Designing a minibinder against a clostridial YlbF family regulator

A tyrosine stands out on the helical face of this YlbF family regulator from Clostridia, offering a ring and a hydroxyl amid methionines and glutamines. Our binder is a 67-residue minibinder with two helices. Every structure here is a model, so every effect on binding is computed rather than measured.

Target: MNIYDTAHKLAEEIRKSDECVHLAELRERAYADETNRLLLDEYKRLQVQLQMSMVGAAGEMPSEDMQRFQQLASLLYMNSDVQAYLMAEMQMQKTLADIFKILTEAAGIRFDVPEKP

Starting binder: SELERVFRRFFEAKDRYEEDYEDFANGNGPDVKELGDLYLEVNHAFRQIVRYVMEALEEAEEERRRQ

The two are predicted to dock like this:
């Protein structure tokens, strides 16, 4: 069995996991309301735009887009279904980061956790 | 290394987000805008992890194919 076959098996296990199924359900609930869907779409769009500005390293901070992003957050966090979705999404990102650490260590890339003060 | 730094940034940002969210949920009030800023930071660091991991896996695949 090559490493790509194993990776597909892992992907299948993630897709079937309670965590991933729950995330899909929460996403459906969060997007079910048209107003929340529009707010989430704009929030995600601005997220990408702001991240691209950070990568650009021009030293310019787009304060207007940041303010709008923050305003959207204020509206989104008033809804419990949206809150649950954003939390579950972040938890899935943590799960993937943990898996990525395993993969990088297996590939011979050292990953040392720094000591805390 | 760069990869260690990106992982550290991600976990540190996520820890800060969880602290602020807990305070928000308990009414001890960081501004929701601060939660949005941390959410953006966590997602940015996660995307950097993906980029560096994909590069490392491509190098390992190329090495395996030569053997």

Each variant is compared with the template, the best design so far. Substitutions are always in the binder, and target residues are marked as such.

What happens with S1D at the N-terminus and V32L in helix 2?

Prediction: Affinity is about the same, and the template stays. S1 grazes target R110, while V32 rests against target A73, S74 and Y77. The variant cannot be placed reliably, so its contacts are unknown.

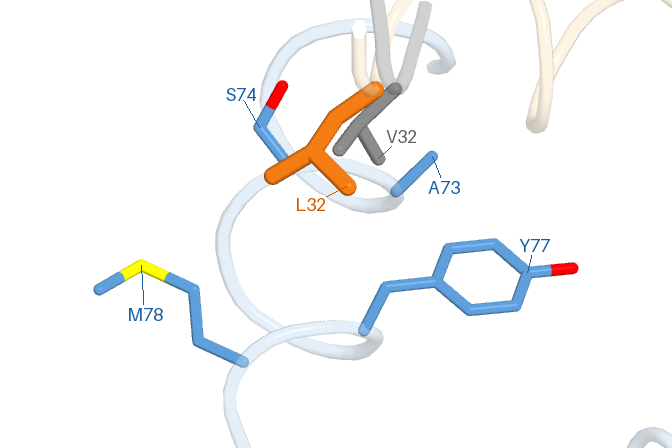
V32L near target A73, S74, Y77 and M78, with the old side chain gray, the new one orange and target residues blue. The close-ups each come from a single predicted structure, whose polar contacts are dashed; the text follows the consensus of the predictions, so the two can differ.

How about F10H and Y17R in helix 1, with L35R in helix 2?

Prediction: The variant underperforms in silico and is dropped. F10 lies against target Q93, K94 and A97; Y17 and L35 both meet target Y77. The new pose is uncertain, but making these largely nonpolar side chains polar or charged may cost packing.

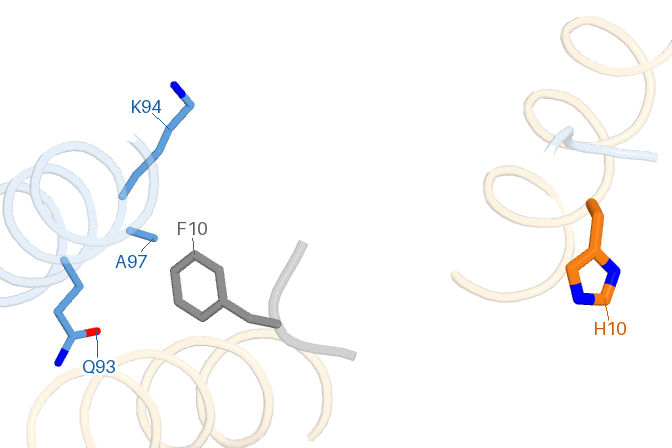
F10H, laid onto the earlier pose, with target Q93, K94 and A97.

What does F11Y do in helix 1?

Prediction: The modelled interface improves, giving a new template. F11 only brushes target K94, A97, D98 and K101. Tyrosine keeps the ring and adds a hydrogen bond to target D98, the likely source of the gain.

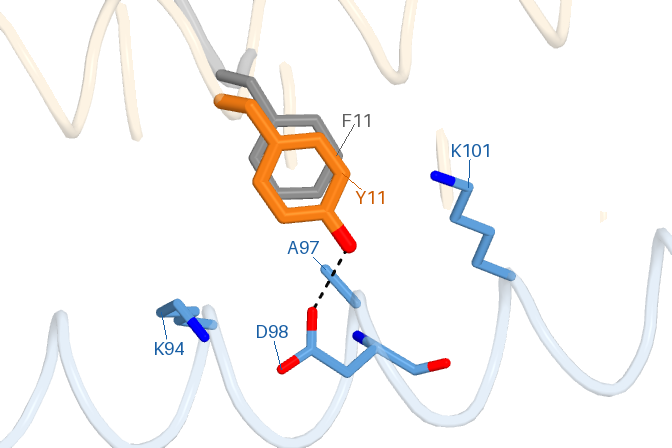
F11Y with target K94, A97, D98 and K101.

What follows from Y17I in helix 1, with N43I and Q48I in helix 2?

Prediction: Affinity is far lower, and the variant is discarded. Y17 hydrogen-bonds to target Y77, and N43 to target Q47 and Q93, while Q48 skims target V55. No dependable pose emerges, but isoleucine's side chain cannot make those bonds, a plausible reason for the loss.

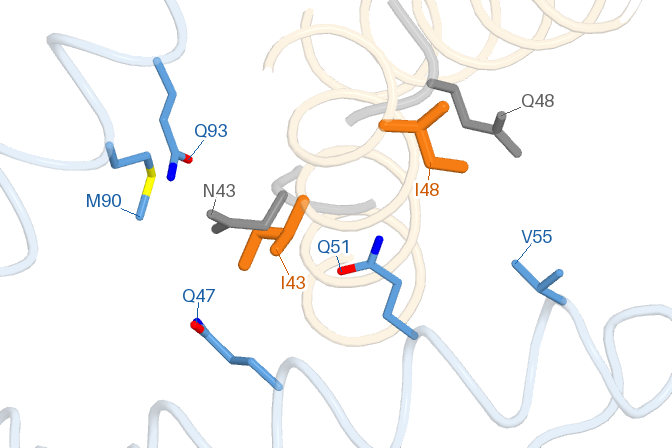
N43I and Q48I with target Q47, Q51, V55, M90 and Q93.

How do R47K and A60Q fare in helix 2?

Prediction: The pair diminishes binding and is set aside. K47 keeps arginine's hydrogen bond to target Q51, and Q60 adds one to the backbone of target G108. However, binder F7 loses contact with target A97 and F100, which may outweigh the addition.

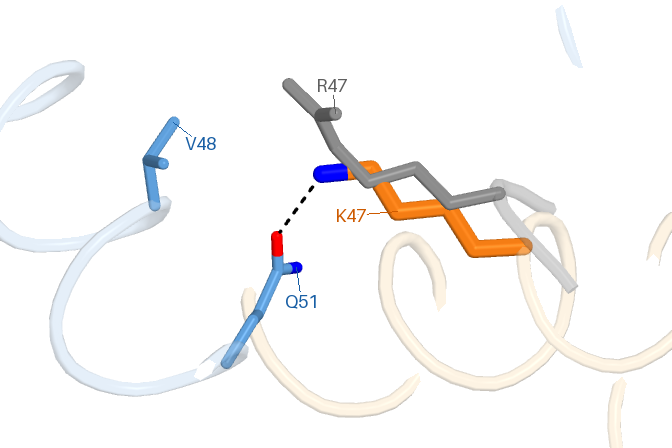
R47K with target V48 and Q51.

And F46A, midway along helix 2?

Prediction: The modelled interface deteriorates sharply, so F46 stays. Its ring nestles against target Q93, L96 and F100. The variant's pose is unresolved, but a methyl group presumably leaves this largely hydrophobic patch unfilled.

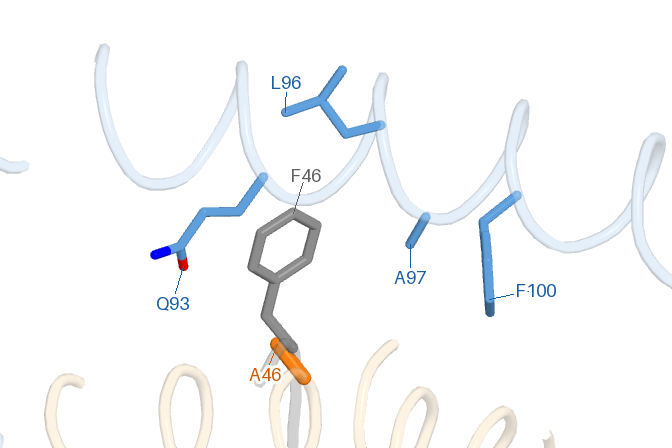
F46A with target Q93, L96, A97 and F100.

What about F10Y in helix 1 with D37N in helix 2?

Prediction: Affinity is lower, and neither is kept. Y10 retains the ring's contacts and adds hydrogen bonds to target Q93 and the K94 backbone. N37 gives up aspartate's bond to target Q70, and binder F7, K14 and V32 lose some packing. Added hydrogen bonds need not mean a net gain.

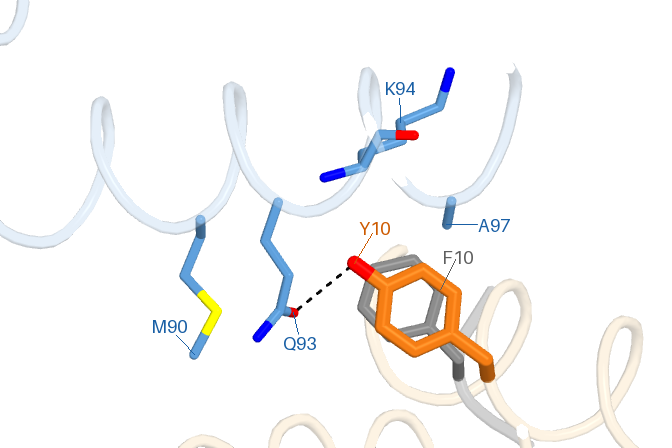
F10Y with target M90, Q93, K94 and A97.

Do S1I at the N-terminus and L57I late in helix 2 matter?

Prediction: The variant performs on a par with the template, which remains. I1 grazes target R110 as serine does, and I57 just reaches target I109, where binder A56 also settles. These marginal contacts seem to add little.

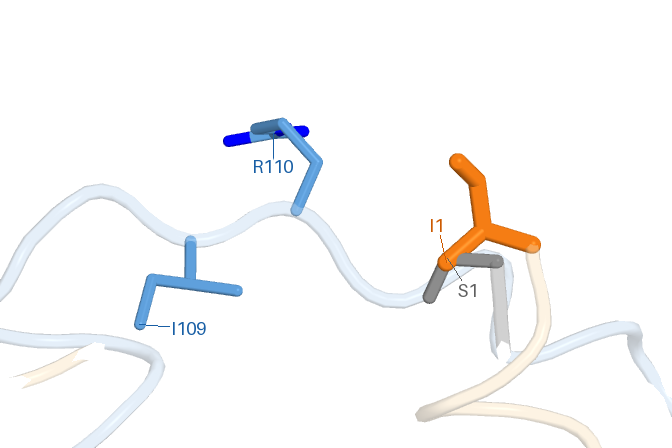
S1I with target I109 and R110.

What comes of K14F in helix 1 with N43D in helix 2?

Prediction: This variant outperforms in silico and becomes the template. F14 keeps lysine's contacts with target M90, Q91 and K94 and extends to M87; methionines make good partners for a ring. D43 keeps the hydrogen bonds to target Q47 and Q93 and adds Q51. Either substitution, or both, could be responsible.

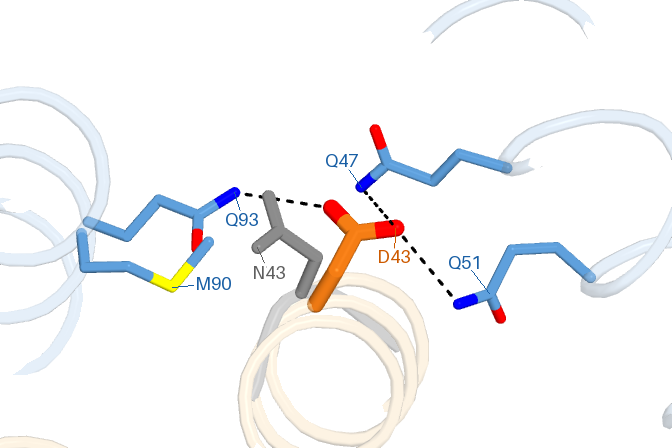
N43D with target Q47, Q51, M90 and Q93.

What does H44W do in helix 2?

Prediction: Affinity is essentially unchanged, so H44 stays. Histidine lies against target Q51 and M54, and the larger tryptophan also reaches V55. The extra contact brings no evident benefit.

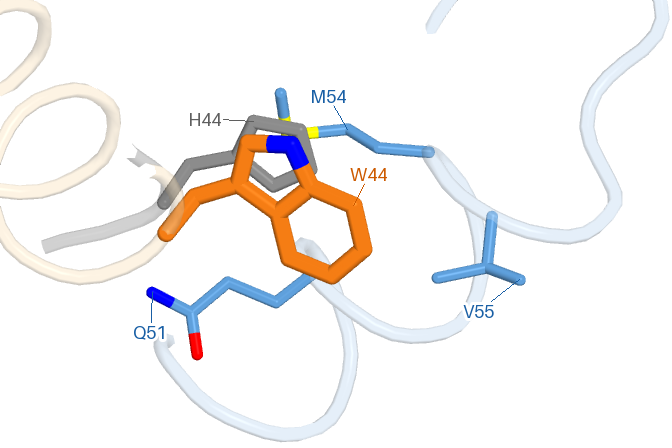
H44W with target Q51, M54 and V55.

Suppose helix 2 takes K33E, H44E and F46S together?

Prediction: The modelled interface deteriorates, and the template stands. E33 still meets target Q70, but E44 loses Q51, and S46 merely brushes Q93, abandoning L96, A97 and F100. Given F46A, the missing ring is the leading suspect.

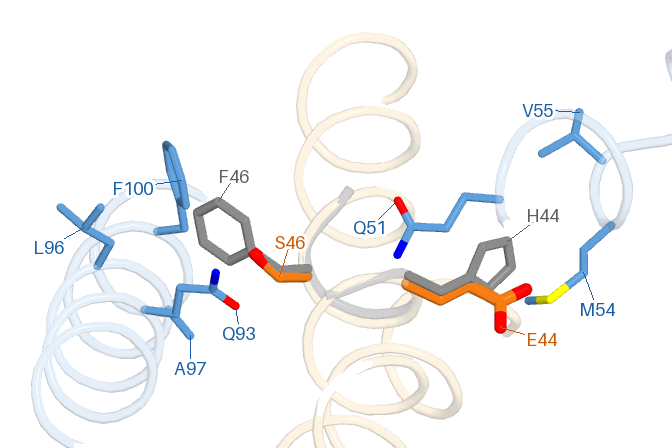
F46S and H44E with target Q51, M54, V55, Q93, L96, A97 and F100.

Where do Y39G and R47K, both in helix 2, take us?

Prediction: Affinity is higher, and both carry forward. Y39 contacts target Y43, Q47, L86 and M90 and hydrogen-bonds to K44 and E89; glycine gives up nearly all of this. K47 hydrogen-bonds to target Q51, and binder Y17 gains packing against target Y77. The contacts do not readily explain the gain, and R47K also appeared in a losing variant.

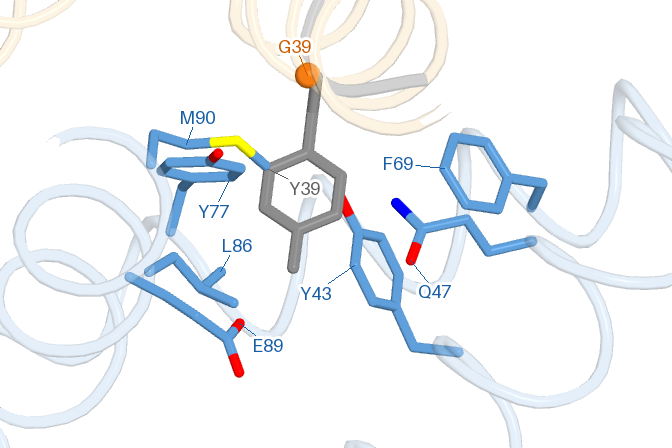
Y39G with target Y43, Q47, F69, Y77, L86, E89 and M90.

What about F24L in helix 1, with D37V and V42T in helix 2?

Prediction: Together they boost binding and form the next template. L24 keeps target Y77 but releases M78. V37 trades a hydrogen bond to target Q70 for packing, and T42 touches target M90 as valine does. These contacts single out no cause.

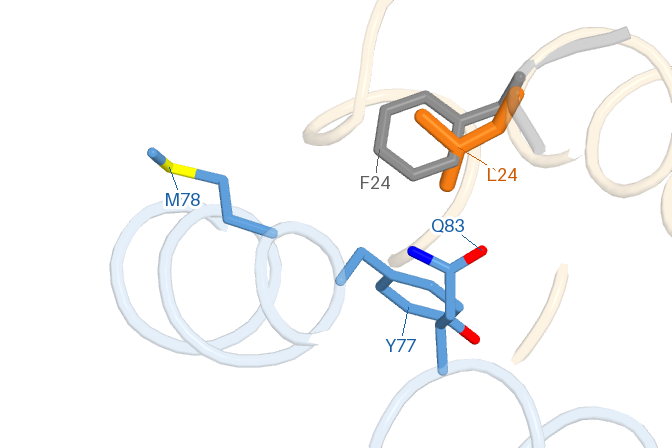
F24L with target Y77, M78 and Q83.

How does helix 2 respond to G39T and V50I?

Prediction: The variant underperforms in silico and is not retained. T39 hydrogen-bonds to target Y77 and meets M90, while I50, like valine, only skims target F100. Binder F14 loses target M87, and binder V32 loses target Y77, so added bulk may disturb neighboring packing.

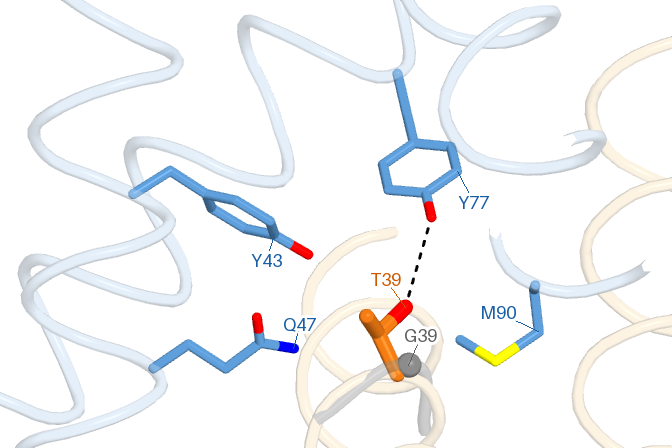
G39T with target Y43, Q47, Y77 and M90.

What do L40M, I49V and L57I do along helix 2?

Prediction: Affinity holds roughly steady, leaving the template in place. M40 keeps leucine's contacts with target Q47, L50, Q51 and F69 but loses M54. V49 remains marginal, and I57 lets go of target I109. These conservative hydrophobic swaps appear tolerated.

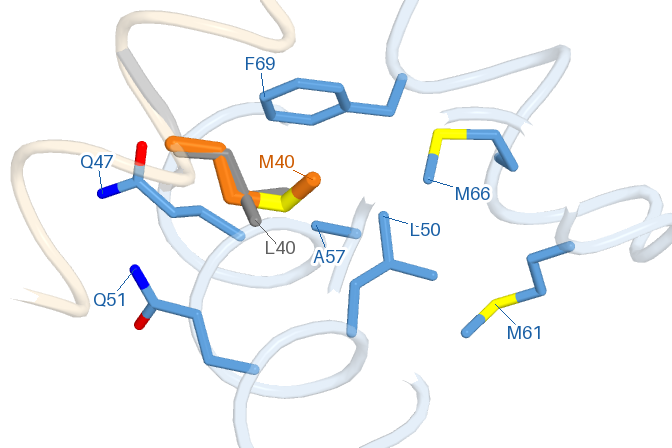
L40M with target Q47, L50, Q51, A57, M61, M66 and F69.

Does E63R, near the end of helix 2, make a difference?

Prediction: The modelled interface is no better or worse, and E63 stays. Neither side chain engages the target persistently, which probably explains why reversing the charge matters little.

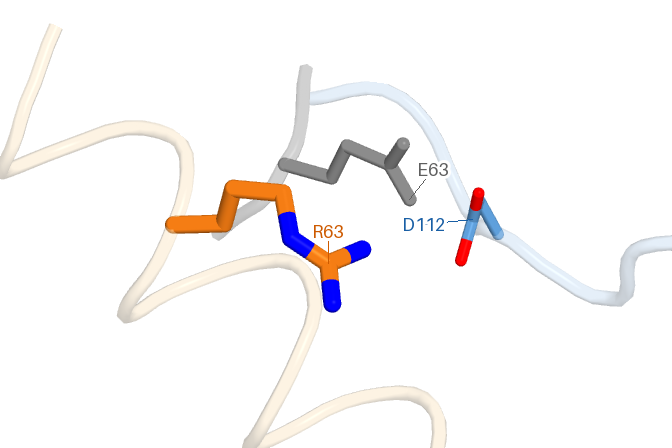
E63R near target D112, with the old binder laid onto the new pose.

What happens with D43G in helix 2?

Prediction: Binding diminishes, so D43 is kept. Glycine forfeits the hydrogen bonds to target Q47, Q51 and Q93, and binder F14 and F46 lose some packing too. This glutamine cluster seems to need a polar partner.

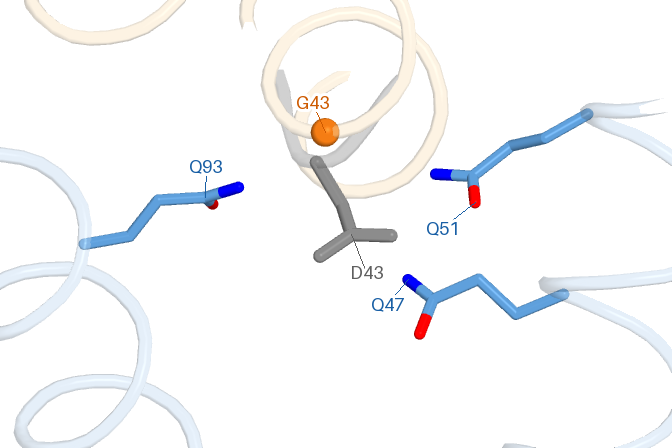
D43G with target Q47, Q51 and Q93.

The best design carries F11Y, K14F, F24L, D37V, Y39G, V42T, N43D and R47K. Its predicted affinity is far higher than the starting binder's, and its interface is modelled with confidence.

Final binder: SELERVFRRFYEAFDRYEEDYEDLANGNGPDVKELGVLGLETDHAFKQIVRYVMEALEEAEEERRRQ

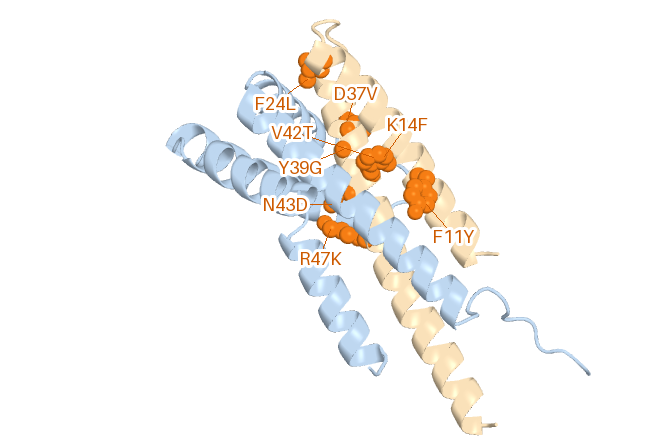
The final complex, with the target pale blue, the binder pale orange and side chains that differ from the start as orange spheres.

So what does this target want? The predictions favor a large hydrophobic ring at binder position 46, against target L96 and F100, and a hydrogen-bonding side chain such as aspartate at 43, among target Q47, Q51 and Q93. They favor tyrosine at 11, facing target D98. Single substitutions support each of these choices.

Less directly, they favor aromatic F7, F10, F14 and Y17 along helix 1, covering the target from M87 to K101. Binder Y17, L24, V32 and L35 surround target Y77, and position 40 suits leucine or methionine against target L50 and F69. Glycine at 39 belongs to the best combination, though it is never tested alone.

The models argue against shrinking F46, removing the polar group at 43, or making the packing around target Y77 and A97 more polar. They suggest little gain from substitutions at the binder's ends, and no assured gain from simply adding contacts.